# Binder substitutions at a helical face of acyl carrier protein

The surface covered by the binder is a helix and a neighboring loop region of acyl carrier protein from Bacillota, where nonpolar side chains lie beside acidic ones. The binder is a 90-residue minibinder that meets this surface with its helices 1 and 3.

Target sequence: MQDVFDQVSRIVARILRVEESRVRPDSRFKQDLGADSINLVEIAMAIEQEFDITLEDEEVANITTVDAAVSYILRRT

Starting binder sequence: SNSPNSAVVRRYKRRLYDILRSFDREVERVDEAGLPEEVARRERRRLFERYAREIDALAREADREADPEERRVISRVARFIKAALREAAA

The predicted pose of the binder on its target:
């Protein structure tokens, strides 16, 4: 759980060019961290590769916060 | 392999991201138009369908040029871009 959060936080920080300490579980990708649509695509691809999972199209719409991403990953690994 | 950062992958990714940027601008114009929500939703869906077809056409073009690993990457980008379009049109 914490390991998954740390891994997601590093991905998000790298792609969005924010300090890792700014990434919190309740952070919203767009509203809180400033992600645009391209950033979200890049984050999604990085998550698939890092965790060796498939993000289903229907599920991507629901992954709007960091903790939603972490929860999804945990259900799939 | 030539893998996720080959020149072919970079070129098709750029074209795909340009499509996403254009779609985002058009959706913004719809949202700023002051339309009734039902009408705005219908217009965003129409934009989604049009741009999704453009993305599919571009992915098919890439199939003729890209090797198998490059095709996998480009198809994955195209899939995620369509998902982003679907979310923005919802």
């Amino acid at each position: 759980m914490q390991d998954v959060f740390d891994q997601v936080s590093r991905i998000v920080a790298r792609i969005l060019r924010v300090e890792e300490s700014r990434v919190r579980p309740d952070s919203r990708f767009k509203q809180d961290l400033g992600a645009d649509s391209i950033n979200l695509v890049e984050i999604a691809m990085a998550i698939e590769q890092e965790f060796d999972i498939t993000l289903e199209d229907e599920e991507v719409a629901n992954i709007t916060t960091v903790d939603a991403a972490v929860s999804y990953i945990l259900r799939r690994t | 392999s030539n893998s996720p950062n080959s020149a072919v992958v970079r070129r098709y990714k750029r074209r795909l991201y340009d499509i996403l940027r254009s779609f985002d601008r058009e959706v913004e114009r719809v949202d700023e138009a002051g339309l009734p929500e039902e009408v705005a939703r219908r217009e965003r869906r129409r934009l989604f369908e049009r741009y999704a077809r453009e993305i599919d056409a571009l992915a098919r073009e890439a199939d003729r040029e890209a090797d198998p690993e490059e095709r996998r990457v480009i198809s994955r980008v195209a899939r995620f871009i369509k998902a982003a379009l679907r979310e923005a049109a919802a």

The target helix presents S37, I38, V41, E42, A44, M45 and E48. Beyond it lie the loop residues T54, L55 and E56, followed by the helical D57, V60 and A61. Every substitution is made in the binder, and each trial is compared with the baseline, the best design up to that point. All structures and effects on binding are computational estimates that only experiments could confirm.

## The two ends of the interface

Trial 1 makes E87S in helix 3, where the glutamate rests against target A61. The substitution is predicted to be tolerated, without benefit, and is not kept. Serine still touches A61, and binder R76 gains contact with target M45, including a hydrogen bond to its backbone. This edge position seems not to need a charge.

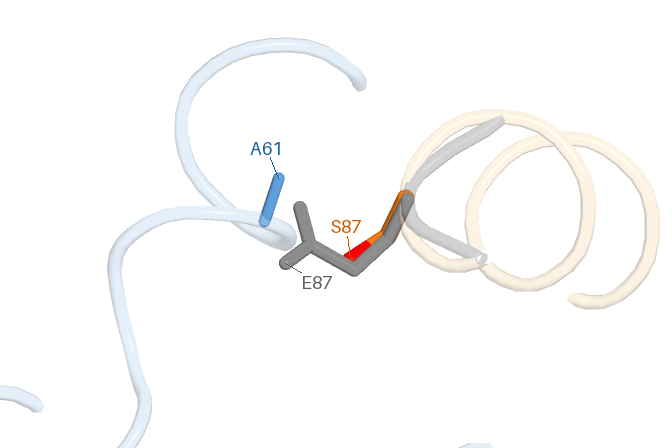
E87S beside target A61, with the old side chain gray, the new one orange and target residues blue, as in all close-ups. Each close-up shows one of several predicted models, with close polar atoms joined by dashes; the description keeps to bonds found in a majority of the models.

Trial 2 combines L20H and R86K. L20 in helix 1 lies against target S37 and I38, while R86 in helix 3 forms a salt bridge with target D57. The pair is predicted to destabilize the complex severely and is dropped. No reliable binding geometry emerges. Polar histidine may be a poor partner for I38, but the two effects are not separated here.

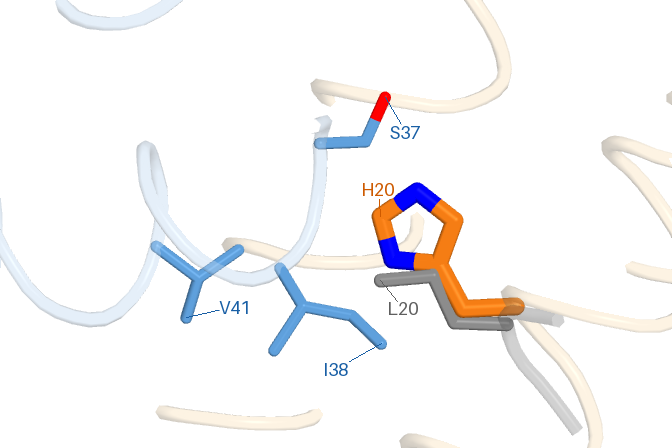
L20H with target S37, I38 and V41.

Trial 3 pairs L20K with D24P, replacing the same leucine and a helix 1 aspartate that hydrogen-bonds to target S37. The variant is expected to be a much weaker binder and is discarded. The model cannot place it with confidence. Lysine brings charge to a nonpolar contact, while proline removes a hydrogen-bonding group and can distort the helix, so either could be responsible.

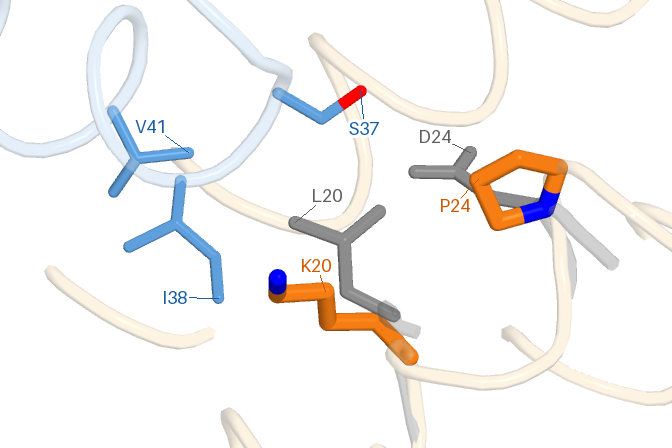
L20K and D24P laid onto the baseline pose, with target S37, I38 and V41.

## Helix 3 over the nonpolar patch

Trial 4 introduces I81P at a residue that packs against target V41. Binding is predicted to diminish sharply, and isoleucine stays. Proline only grazes V41, and the Y17–V41, L20–S37 and R79–D57 contacts (binder residue first) disappear. Binder D24 gains a hydrogen bond to the backbone of target S37 but also meets the like charge of target D36. Such widespread change suggests that proline, which lacks a backbone NH, disturbs helix 3.

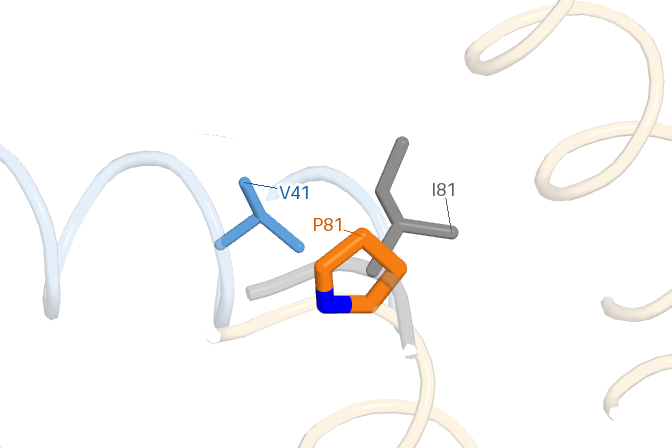
I81P with target V41.

Trial 5 tests F80K. The phenylalanine covers a largely nonpolar patch formed by target V41, A44, M45, E48, L55 and V60. This substitution is predicted to be highly damaging and is not retained. The binder has no well-defined placement, probably because burying a charge here costs more than nearby E48 could repay.

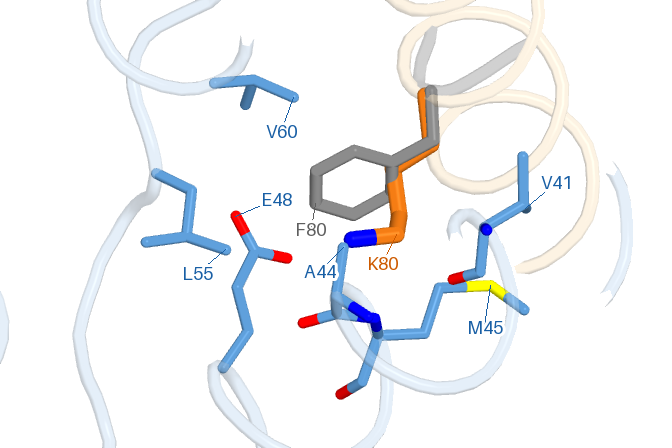
F80K laid onto the baseline pose, with target V41, A44, M45, E48, L55 and V60.

Trial 6 replaces the same patch-covering phenylalanine through F80I. The change is expected to enhance affinity, and the variant becomes the baseline. Isoleucine touches only target V41, A44 and M45. Binder R76 now lies against target E48, while binder R79 loses its salt bridge to target D57. A smaller footprint does not by itself explain the gain, though a compact hydrophobic side chain may let the helices sit together more comfortably.

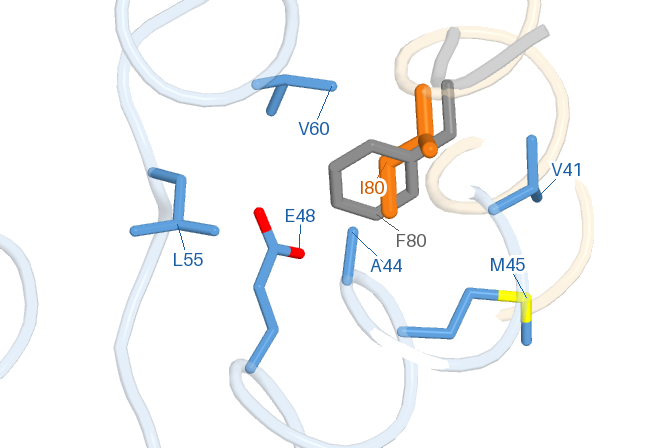
F80I with target V41, A44, M45, E48, L55 and V60.

## The acidic rim and the loop

Trial 7 makes R79N in helix 3. The arginine forms a salt bridge with target E48 and a hydrogen bond to the backbone of target L55. The variant is expected to be a weaker binder, so arginine remains. Asparagine makes neither interaction and merely brushes target D57. Binder R76 takes over the L55 hydrogen bond, which apparently does not make up for the lost reach and charge.

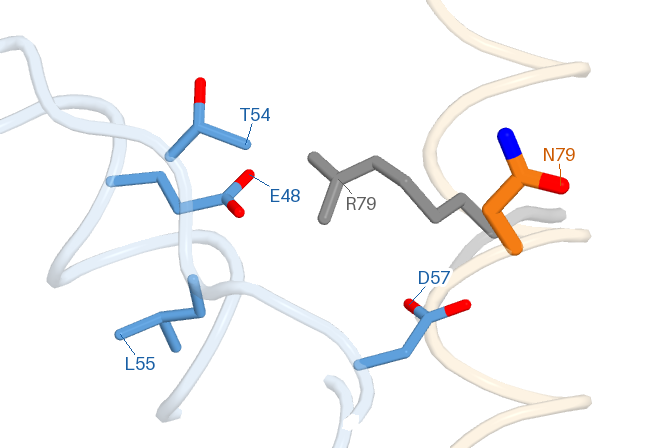
R79N with target E48, T54, L55 and D57.

Trial 8 changes two helix 3 arginines through R76Q and R86K. R76 lies against target E48 and forms a salt bridge with it, and R86 pairs with target D57. Together the substitutions are predicted to stabilize the complex, and both enter the baseline. Q76 rests on target M45 and hydrogen-bonds to E48 and Q49, whereas K86 has no persistent partner. Neutral hydrogen bonding may suit a site where R79 already pairs with E48, but neither substitution can be credited alone.

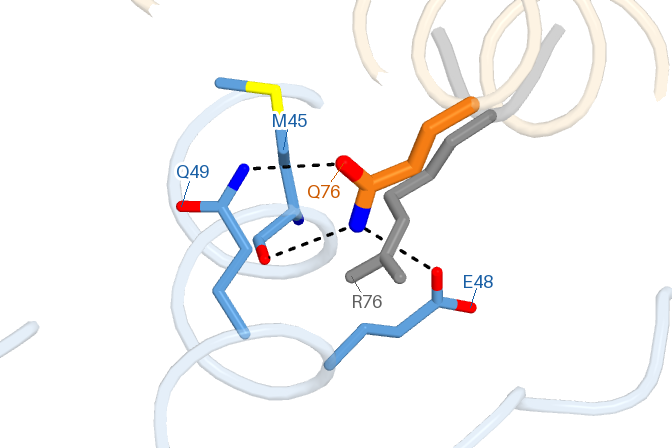
R76Q with target M45, E48 and Q49.

Trial 9 applies Q76M to the glutamine that touches target M45 and hydrogen-bonds to E48 and Q49. It is expected to reduce affinity, and glutamine is kept. Methionine contacts M45 and Q49 without those hydrogen bonds, and binder R21 loses contact with target I38. The comparison suggests that the amide contributes something that packing alone cannot supply.

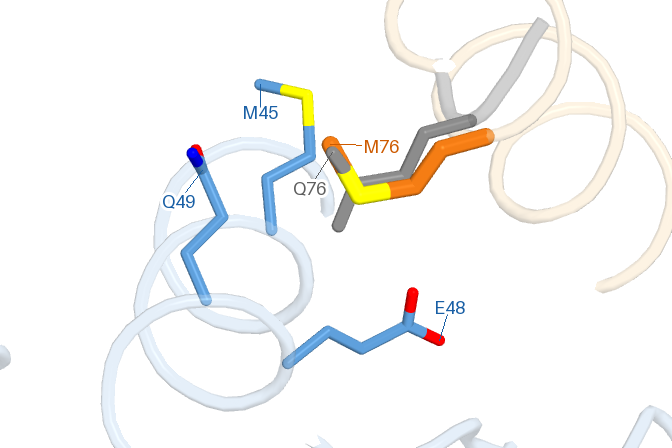
Q76M with target M45, E48 and Q49.

Trial 10 introduces A83M, where a helix 3 alanine sits against target D57 and V60. This substitution is predicted to boost binding and joins the baseline. Methionine keeps those contacts and extends to target L55 and E56. Binder I80 gains contact with target E48 and binder K86 forms a salt bridge with D57, although R79 loses its hydrogen bond to the L55 backbone. The long, flexible side chain probably fills space beside the loop that alanine leaves open.

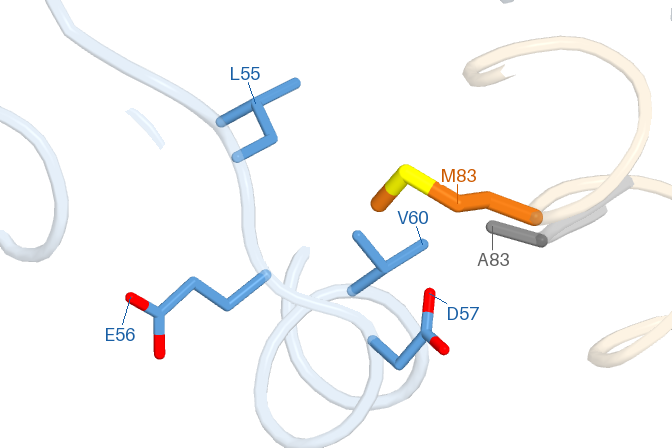
A83M with target L55, E56, D57 and V60.

## Around target V41

Trial 11 combines Y17N and I80Y. Y17 in helix 1 lies across target I38, V41 and E42 and hydrogen-bonds to E42, while I80 covers target V41, A44, M45 and E48. The pair is predicted to destabilize the complex greatly and is set aside. The binder adopts a different pose, with N17 against M45 and Y80 touching V41 and V60 and hydrogen-bonding to E48. Loss of the ring at 17, added bulk and polarity at 80, or both could drive the shift.

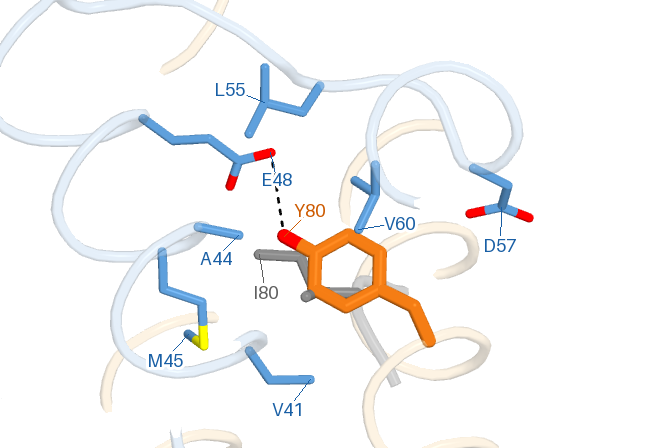
I80Y with target V41, A44, M45, E48, L55, D57 and V60.

Trial 12 tests R79M, replacing an arginine whose contact in this baseline is the salt bridge to target E48. A large reduction in affinity is expected, and the baseline stands. The modelled arrangement becomes unreliable. Methionine is long but uncharged, so this result and R79N together point to a need for the positive charge.

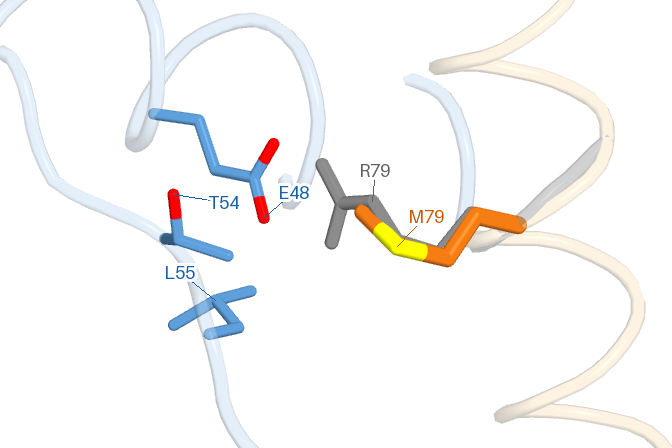
R79M laid onto the baseline pose, with target E48, T54 and L55.

Trial 13 makes A84V at a helix 3 alanine that only just reaches target V41. Predicted binding is essentially unchanged, and alanine is retained. Valine packs against target S37 and V41, but the binder loses K13's salt bridge to target E42 and Q76's contact with target M45. The local gain may be offset by these losses.

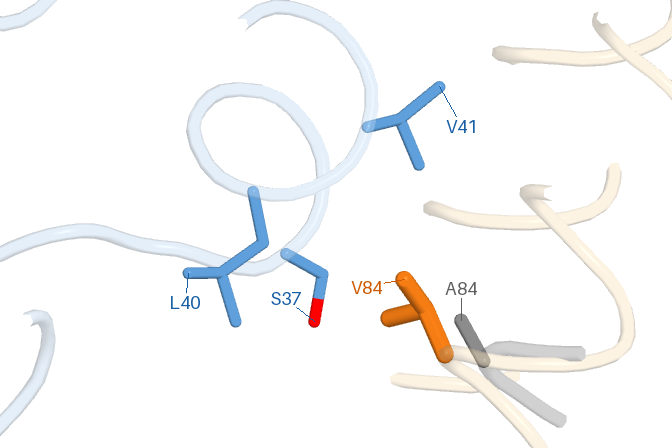
A84V with target S37, L40 and V41.

Trial 14 applies I80T to the isoleucine over target V41, A44, M45 and E48. It is predicted to diminish binding drastically and is not adopted. No dependable pose is found. Threonine shares isoleucine's branching but is smaller and carries a hydroxyl, so branching alone seems insufficient without enough nonpolar surface.

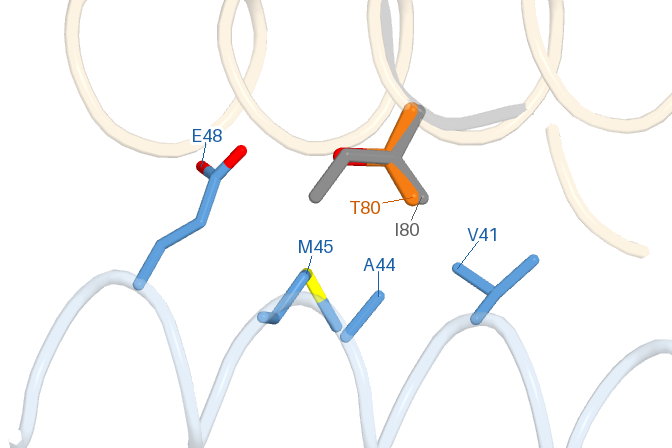
I80T laid onto the baseline pose, with target V41, A44, M45 and E48.

## Helix 1 and the area around target M45

Trial 15 introduces E26A at a helix 1 glutamate with no lasting target contact. The substitution is predicted to be tolerated, with no clear gain, and is not carried forward. Alanine makes no lasting contact either, consistent with a position outside the interface.

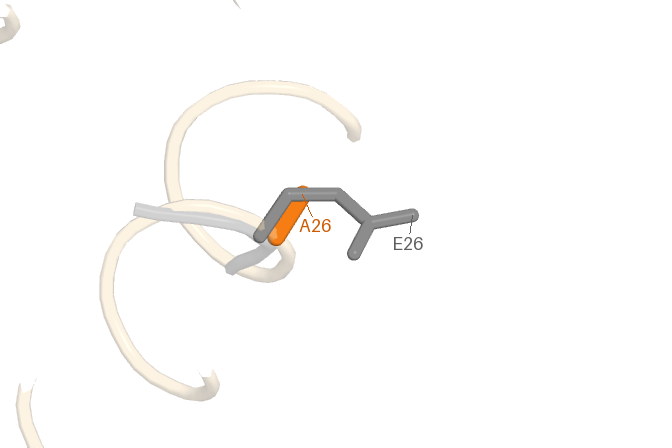
E26A, with no target residue close enough to be drawn.

Trial 16 pairs K13E with L20V in helix 1. K13 forms a salt bridge with target E42, and L20 lies against target S37 and I38. The result is expected to be a far weaker binder, and neither change is kept. E13 has no steady partner, and V20 reaches only I38. Binder Y17 loses both its packing and its hydrogen bond with E42, and Q76 leaves target M45. Charge repulsion near E42 and the shorter side chain at 20 are both plausible causes.

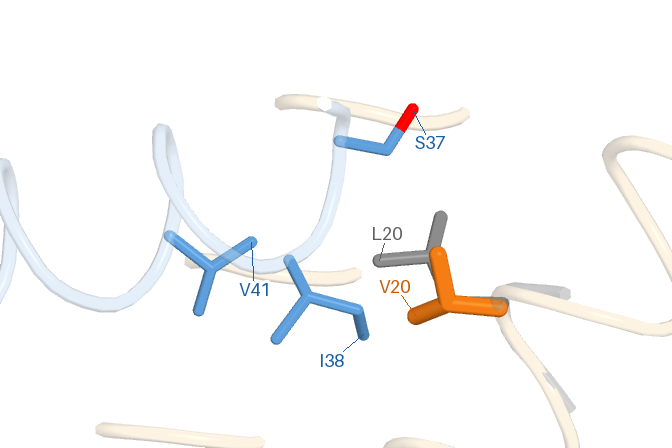
L20V with target S37, I38 and V41.

Trial 17 tests V77L, at a helix 3 valine touching target M45. Affinity is expected to stay about the same, so valine remains. Leucine preserves the M45 contact, while the salt bridge between binder K13 and target E42 lapses. The site appears to accept either aliphatic residue.

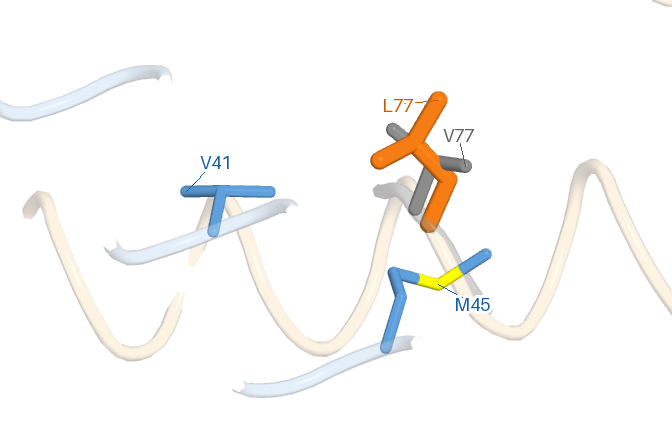
V77L with target V41 and M45.

Trial 18 makes K13R, exchanging the lysine paired with target E42 for another basic residue. The change is predicted to neither stabilize nor destabilize the complex appreciably, and lysine stays. Arginine finds no steady partner, and binder Y17 loses its contact with target V41 and its hydrogen bond to E42. As in trials 13 and 17, the salt bridge seems dispensable.

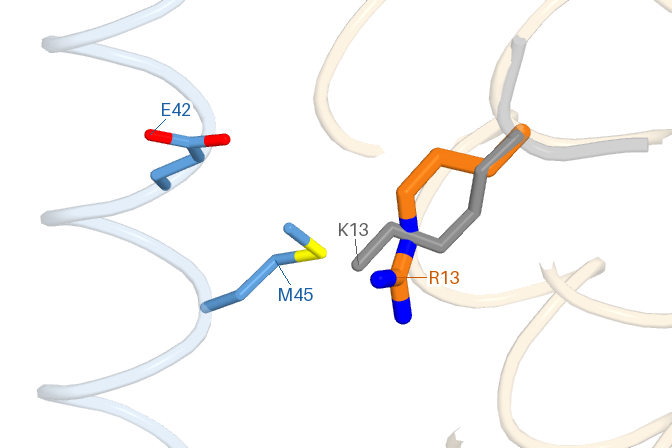
K13R with target E42 and M45.

Trial 19 introduces D24Y at the aspartate that hydrogen-bonds to target S37. It is predicted to be very damaging and is discarded. The position of the binder becomes uncertain. A bulky ring may crowd the start of the target helix while removing a well-placed hydrogen-bond acceptor.

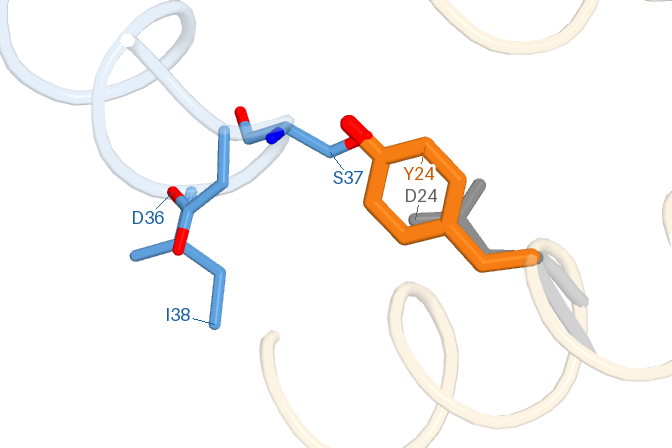
D24Y laid onto the baseline pose, with target D36, S37 and I38.

## The resulting interface

The best design is the baseline established in trial 10, carrying R76Q, F80I, A83M and R86K. It is expected to be a much stronger binder than the starting design, and its interface is modelled with confidence.

Final binder sequence: SNSPNSAVVRRYKRRLYDILRSFDREVERVDEAGLPEEVARRERRRLFERYAREIDALAREADREADPEERRVISQVARIIKMALKEAAA

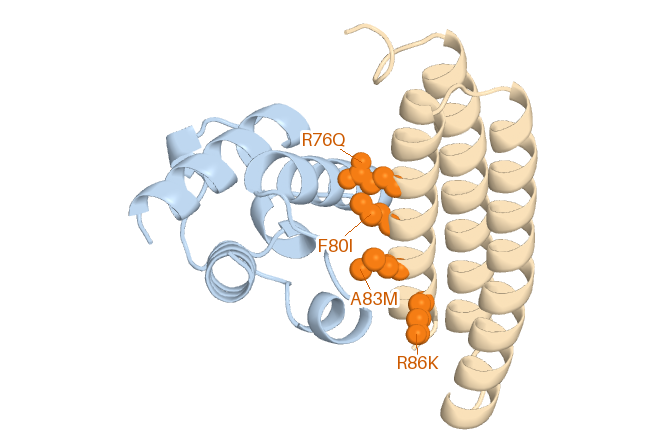
The whole final complex, with the target pale blue, the binder pale orange and side chains that differ from the start shown as orange spheres.

The predictions favor a nonpolar center with polar partners along its rim. Target V41, A44 and M45 suit a medium-sized hydrophobic residue at binder position 80, where isoleucine outperforms phenylalanine, flanked by aliphatic residues at 77 and 81. Methionine at 83 extends this cover toward target L55 and V60. Target E48 is best served by a positively charged arginine at 79 and a hydrogen-bonding glutamine at 76.

On helix 1, the predictions favor keeping the small hydrogen-bond acceptor D24 at target S37. They also support keeping Y17 and L20 against target I38, although these were changed only alongside other residues. Binder positions 13, 26, 84 and 87 accept the single substitutions tried without predicted gain. The changes to avoid are charged or small polar residues at 80, loss of charge at 79, a bulky ring at 24 and proline within the contacting helices.